# Substitutions in a minibinder against FliW

The target was the flagellar assembly factor FliW from a Deltaproteobacteria bacterium, and the binder was a helical minibinder of 92 residues.

Target sequence: MGEAARQAVAETVAVRSQRFGDYEVPAERILRFPEGLVGFPEARHFVLLDSSHPGSPFRYLLCLDLPELGFVVCDAAHVCPGYVADVPRPAEVPAEDLAVLALVTVPADPRQMTANLMAPLLVDCRSGRGRQVVLDTGRHPIRYPLLAPPATPA

Starting binder sequence: SEFEKIVKGLKELKKFVKEIVEDIKKDPNSPRVKELMKELGLELDHFKLMIEIFNSLFNAMPDELTEEEAEFYEGRAILILGVFLMFFAKPN

Computed backbone of the complex, before any changes:
């Protein structure tokens, strides 16, 4: 058994959450947001939990520093065509390694679900380093409707 | 082409959704509706809501699609299904 394989199996971080249950995270899967998120500067270590349903664009982004803090996120490419091209990509991150995620608000009525396209999360999938970027273009709403039919163009 | 595959899939899904709308109106206990609910893990009220949302989407979809529109409607269809599977479906 190789040294890397042994280390991957041996190193986990246990997290206990009343909201999200108990879970263990391989240390190499921990995402690092050195500047935190807007409104949560102390929320710096996260894990993305895949949906139990294959092919779902939604995942949970759970905070390890604040175990009751969690978000629903989705791949922004599924939300709005052309949006990812409008997002300033860090020069050192190849496009194929960059994940662009939108924070999702999940109300009781799914028809009112929205995605925050003004402040996406940018994750370098190789390093696990992430940041939240605020796009100040006036073209990217904080509350972009996910499930409503498109508005008729003006 | 990828564009042509997306458009074909969307039109097939639109046709399928309209058939399910009619099935539900006639008899929500029909074999096809029951089979779909079982496969998706959805109770009737949530299944009907999902179909209603799909139907509204496809009623807004133009008959001829640009590449951008095809990408938009495919993404939205994926999002609708994902929402119901993640937040409303029974586990396992």
């Amino acid at each position: 058994m190789g040294e890397a394989a042994r280390q991957a199996v041996a190193e986990t971080v246990a997290v206990r959450s009343q909201r999200f249950g108990d879970y263990e995270v391989p240390a190499e899967r921990i995402l690092r947001f050195p500047e935190g998120l807007v409104g949560f500067p102390e929320a710096r270590h996260f894990v993305l939990l895949d949906s139990s349903h294959p092919g779902s664009p939604f995942r949970y982004l759970l905070c390890l520093d604040l175990p009751e803090l969690g978000f629903v996120v989705c791949d922004a490419a599924h939300v709005c065509p052309g949006y990812v091209a409008d997002v300033p990509r860090p020069a050192e991150v190849p496009a194929e390694d960059l994940a662009v995620l939108a924070l999702v608000t999940v109300p009781a009525d799914p028809r009112q679900m929205t995605a925050n396209l003004m402040a996406p999360l940018l994750v370098d999938c190789r390093s696990g380093r992430g940041r939240q970027v605020v796009l100040d273009t006036g073209r990217h709403p904080i509350r972009y409707p996910l499930l409503a039919p498109p508005a008729t163009p003006a | 082409s990828e564009f042509e595959k997306i458009v074909k899939g969307l039109k097939e899904l639109k046709k399928f959704v309209k058939e399910i709308v009619e099935d539900i109106k006639k008899d929500p206990n029909s074999p096809r509706v029951k089979e779909l609910m079982k496969e998706l893990g959805l109770e009737l009220d949530h299944f009907k809501l999902m179909i209603e949302i799909f139907n509204s989407l496809f009623n807004a979809m133009p008959d001829e699609l640009t590449e951008e529109e095809a990408e938009f409607y495919e993404g939205r269809a994926i999002l609708i299904l994902g929402v119901f599977l993640m937040f409303f479906a029974k586990p396992n």

The site on FliW combined strand residues F58, Y60 and V72 with helical residues H78 and V79. It also took in the S51–P57 loop, the V106–M113 segment and a C-terminal loop including L146, L147 and P150. The binder faced it mainly with helix 4, supported by helix 3.

Nothing was measured experimentally; all structures and outcomes were computed predictions. Each variant was made from the baseline, the best design up to that point, and compared with it.

## Helix 4 and the target loops

The first variant carried G82Y, which was predicted to make the binder a tighter partner for FliW. The binder's glycine had only grazed target S56, P57 and F58. Tyrosine lay against those residues as well as H53 and G55, and formed a hydrogen bond to the backbone of target P54. The ring probably filled space along the loop that glycine, lacking a side chain, had left empty. G82Y was carried forward.

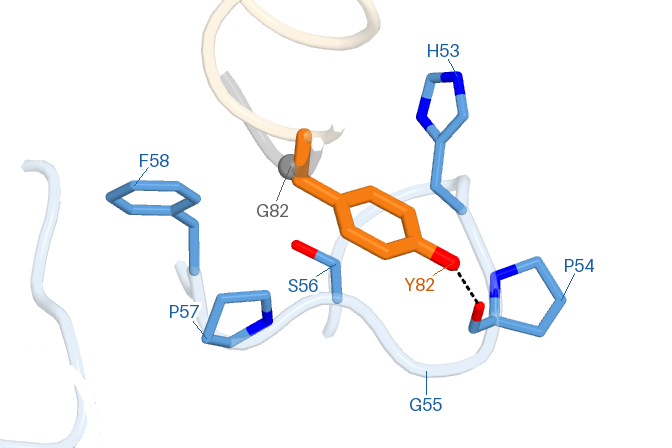
G82Y, with the old residue in gray, the new side chain in orange, and target H53, P54, G55, S56, P57 and F58 in blue. Each close-up shows one of several predicted models, with close polar atoms joined by dashes; the text counts only contacts that most of the models share.

I80W was evaluated next, and its predicted effect on binding was neutral. Binder I80 had made only glancing contact with target L147. Tryptophan rested against L147 and hydrogen-bonded to the backbone of target L146, while binder Y73 lost contact with target P150. The gains and the loss may have offset each other, and the baseline kept I80.

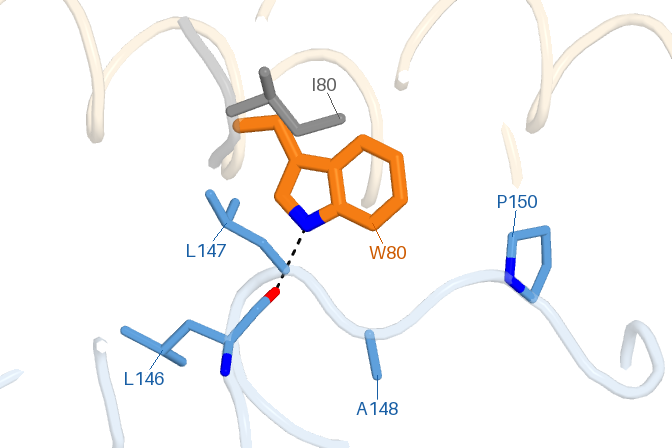
I80W beside target L146, L147, A148 and P150.

The variant combining I78W and F87Y was expected to bind far less avidly than the baseline. Binder I78 had brushed target P57, whereas tryptophan found no steady contact. Binder F87 had sat among the hydrophobic target residues F58, V72, V106 and M113. Tyrosine kept V106 and M113 but exchanged F58 and V72 for P107 and P110, with a hydrogen bond to the P107 backbone. Leaving the strand residues may have been costly, although either substitution could have contributed. Neither was kept.

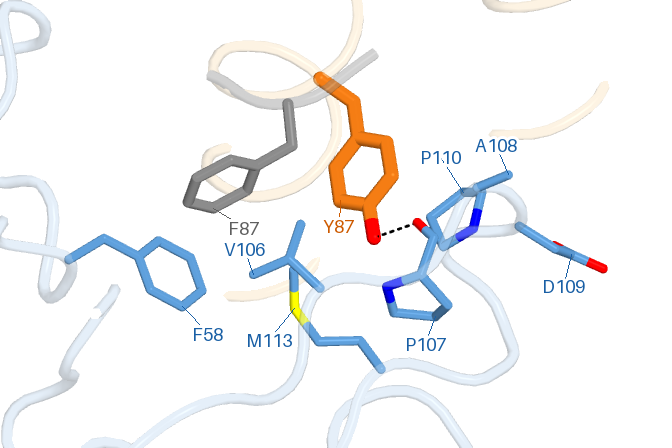
F87Y with target F58, V106, P107, P110 and M113.

With R76K and N92Q together, predicted binding went up. Binder R76 had hydrogen-bonded to the backbones of target L146 and A148, and lysine retained only the bond to L146. Position 92, at the binder's C-terminus, had no steady target contact before or after. Elsewhere, binder A60 gained contact with target P150, and binder L79 lost target L146. These changes did not readily explain the improvement or assign it to one substitution. Both entered the baseline.

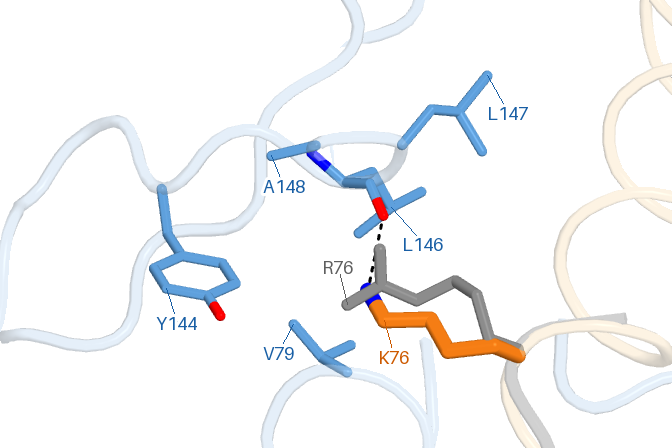
R76K near target V79, Y144, L146, L147 and A148.

For Y82K, the predicted direction of binding was steeply downward. The binder's lysine preserved the hydrogen bond to the target P54 backbone and still touched S56 and P57, but gave up H53, G55 and F58. This suggested that the broad aromatic face of tyrosine mattered beyond the hydrogen bond alone. Y82 stayed.

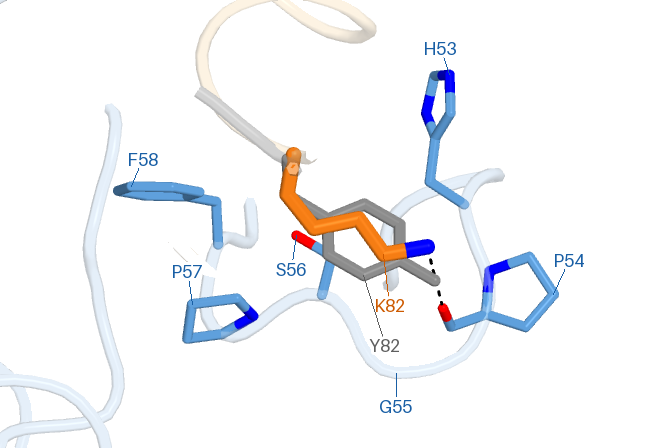
Y82K against target H53, P54, G55, S56, P57 and F58.

## Helix 4 over the target strands

Modeling suggested that with L79M the binder retained about the same affinity. Binder L79 had rested on target P57 and F58. The longer, more flexible methionine kept these contacts and also reached target H78 and L146. Either hydrophobic side chain seemed adequate, and the extra reach brought no evident benefit. The baseline kept leucine.

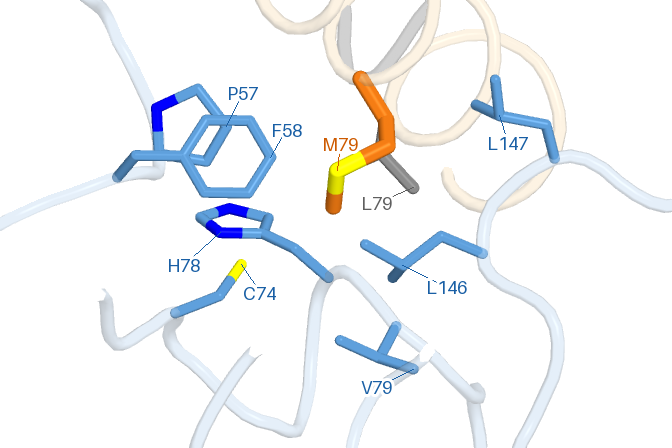
L79M among target P57, F58, H78, V79 and L146.

Introducing K76R and F87E was predicted to make the binder a much looser partner. The restored arginine regained its hydrogen bond to the target A148 backbone. Glutamate at binder position 87 touched only target V106, losing F58, V72 and M113. Placing a carboxylate in a hydrophobic pocket strips it of water with little compensation, so F87E was the likelier main cause, though it was not tested alone. Both substitutions were dropped.

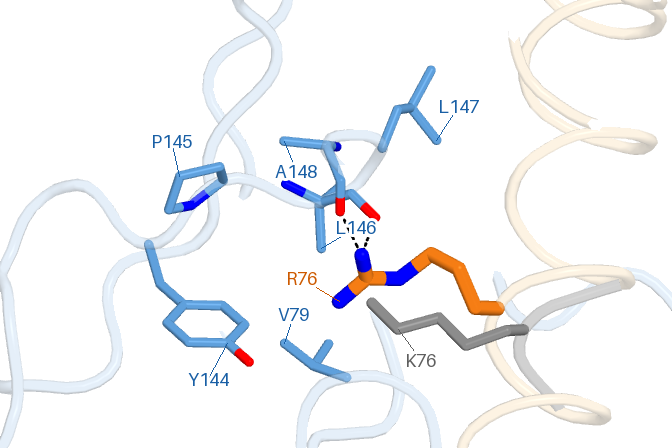
K76R beside target V79, Y144, P145, L146, L147 and A148.

Y82S and F87V were evaluated as a pair, and the computed effect on binding was strongly unfavorable. Of the target residues that binder Y82 had covered, serine reached only S56 and F58. Valine at binder position 87 merely skimmed target V106 and M113. Both side chains were probably too small to replace the rings, but their shares of the loss could not be separated. The baseline was unchanged.

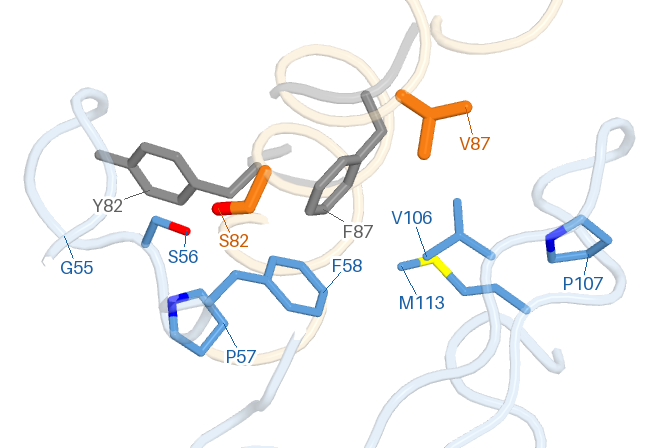
Y82S and F87V with target S56, P57, F58, V106 and M113.

## Around target H53

The L85K variant was predicted to bind about as well as the baseline. Leucine and lysine at this binder position both leaned on target H53. The aliphatic part of lysine could plausibly stand in for leucine while its charge remained in water. L85 was retained.

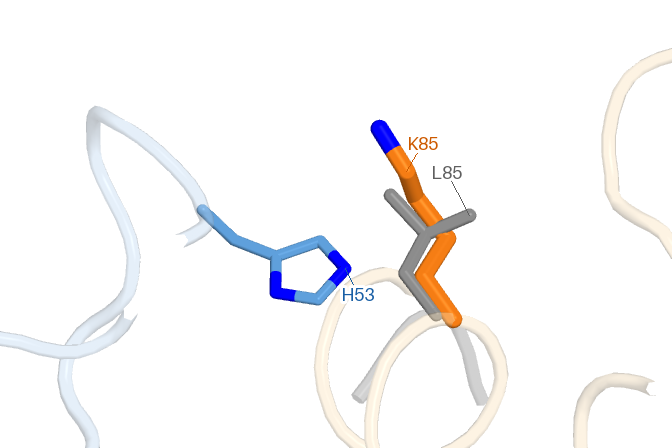
L85K next to target H53.

With M86D, modeled binding rose. Binder M86 had packed against target S51, H53, F58 and Y60. Aspartate replaced that packing with hydrogen bonds to target S51, H53 and S56, and neighboring binder F87 gained contact with target Y60. Serine hydroxyls and a histidine ring can donate hydrogen bonds to a carboxylate, which probably made this polar patch a better match for aspartate. M86D joined the baseline.

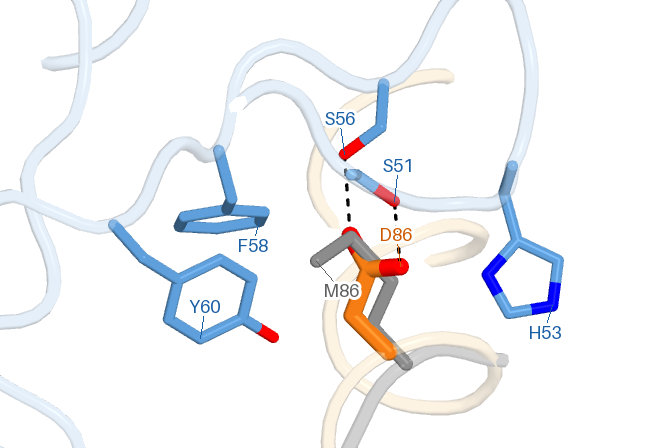
M86D with target S51, H53, S56, F58 and Y60.

## Around target V106 and M113

For F88Y, predicted binding showed no clear shift in either direction. Binder F88 had contacted target V106, P110 and M113. Tyrosine lost V106, kept P110 and M113, and added a hydrogen bond to the target P107 backbone. The exchange appeared roughly even, and F88 remained.

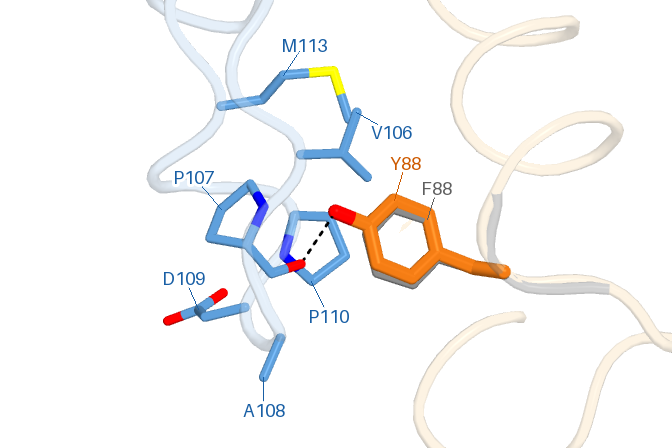
F88Y beside target V106, P107, P110 and M113.

Modeling suggested that upon F87Q the binder lost a great deal of affinity. Binder F87 had been nestled among target F58, Y60, V72, V106 and M113, whereas glutamine touched only V106. Binder F88 also lost target M113. This single substitution isolated the importance of position 87, where a flexible polar amide was apparently a poor replacement for a nonpolar ring. It was not adopted.

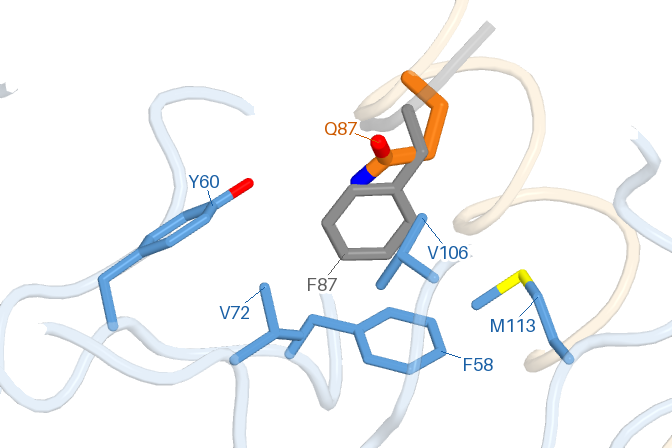
F87Q among target F58, Y60, V72, V106 and M113.

Building V83F into the binder was predicted to give FliW a looser partner. Binder V83 had contacted target F58, M113 and L147, and phenylalanine added V106 and P110. However, binder L49, L57 and F84 lost their contacts with target R111, P150 and P110, respectively, while other contacts formed. The larger ring may have pushed the binder into a less favorable seating. V83 was kept.

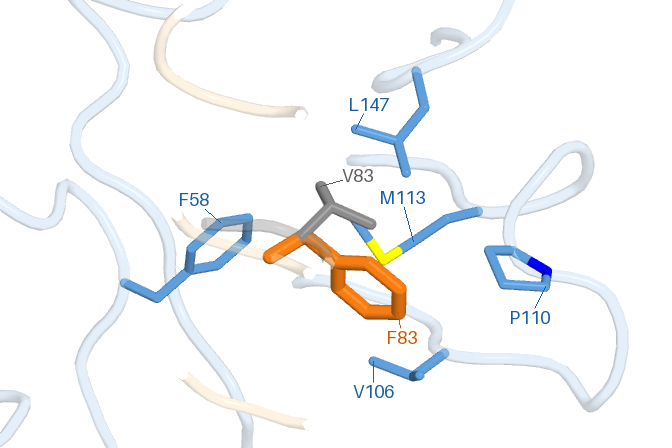
V83F with target F58, V106, P110, M113 and L147.

D63E and F87Y were assessed together, and the prediction for binding was strongly unfavorable. Position 63, in a binder loop, made no lasting target contact with either side chain. Tyrosine at binder position 87 kept target F58, V72 and V106 but lost Y60 and M113, and binder F88 lost target M113 too. The added hydroxyl was the more plausible cause, though an indirect effect of D63E was not excluded. Neither was carried forward.

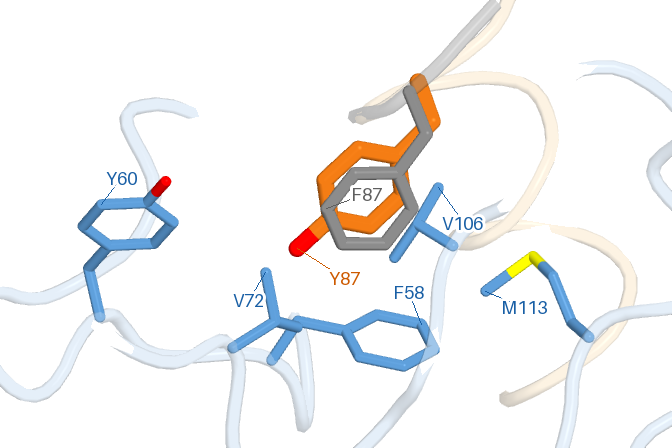
F87Y among target F58, Y60, V72, V106 and M113.

The variant with K76M and F87Y was expected to bind much more weakly than the baseline. Methionine could not make the hydrogen bond from binder K76 to the target L146 backbone, and only grazed L146 and A148. The binder's tyrosine kept the pocket contacts except for target Y60. F87Y was never tested alone, but every variant containing it fared far worse, suggesting that the pocket tolerated a hydroxyl poorly even when most packing survived. Both substitutions were discarded.

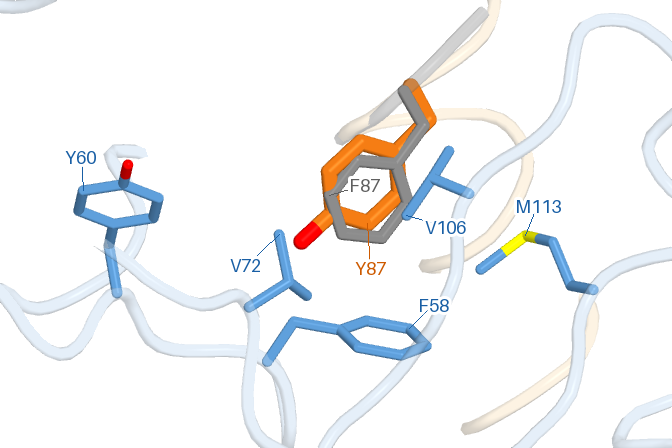
F87Y with target F58, Y60, V72, V106 and M113.

## The whole interface

The best design carried R76K, G82Y, M86D and N92Q. It was predicted to bind far better than the starting design, and its interface was modeled with confidence.

Final binder sequence: SEFEKIVKGLKELKKFVKEIVEDIKKDPNSPRVKELMKELGLELDHFKLMIEIFNSLFNAMPDELTEEEAEFYEGKAILILYVFLDFFAKPQ

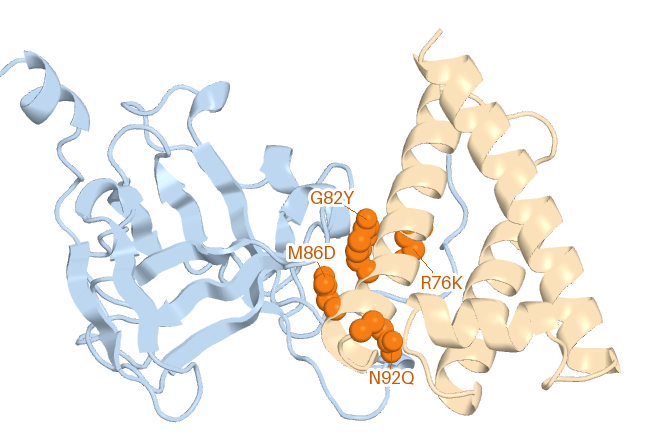
The final complex, with the target in pale blue, the binder in pale orange and the side chains that differ from the start as orange spheres.

The predictions favored an interface carried by binder helix 4. Its main features were phenylalanine at 87 in the target pocket of F58, Y60, V72, V106 and M113, tyrosine at 82 along target H53–F58, and aspartate at 86 bonding to target S51, H53 and S56. A compact hydrophobic residue, valine, was preferred at binder position 83. Lysine at 76, bonded to the target L146 backbone, was favored, although its gain was seen only together with N92Q.

Binder positions 79, 80, 85 and 88 tolerated the replacements tried without improving, so added contacts alone did not ensure better predicted binding. The predictions argued against polar, charged or small residues at binder position 87, probably including even tyrosine, and against removing the ring at 82 or adding one at 83.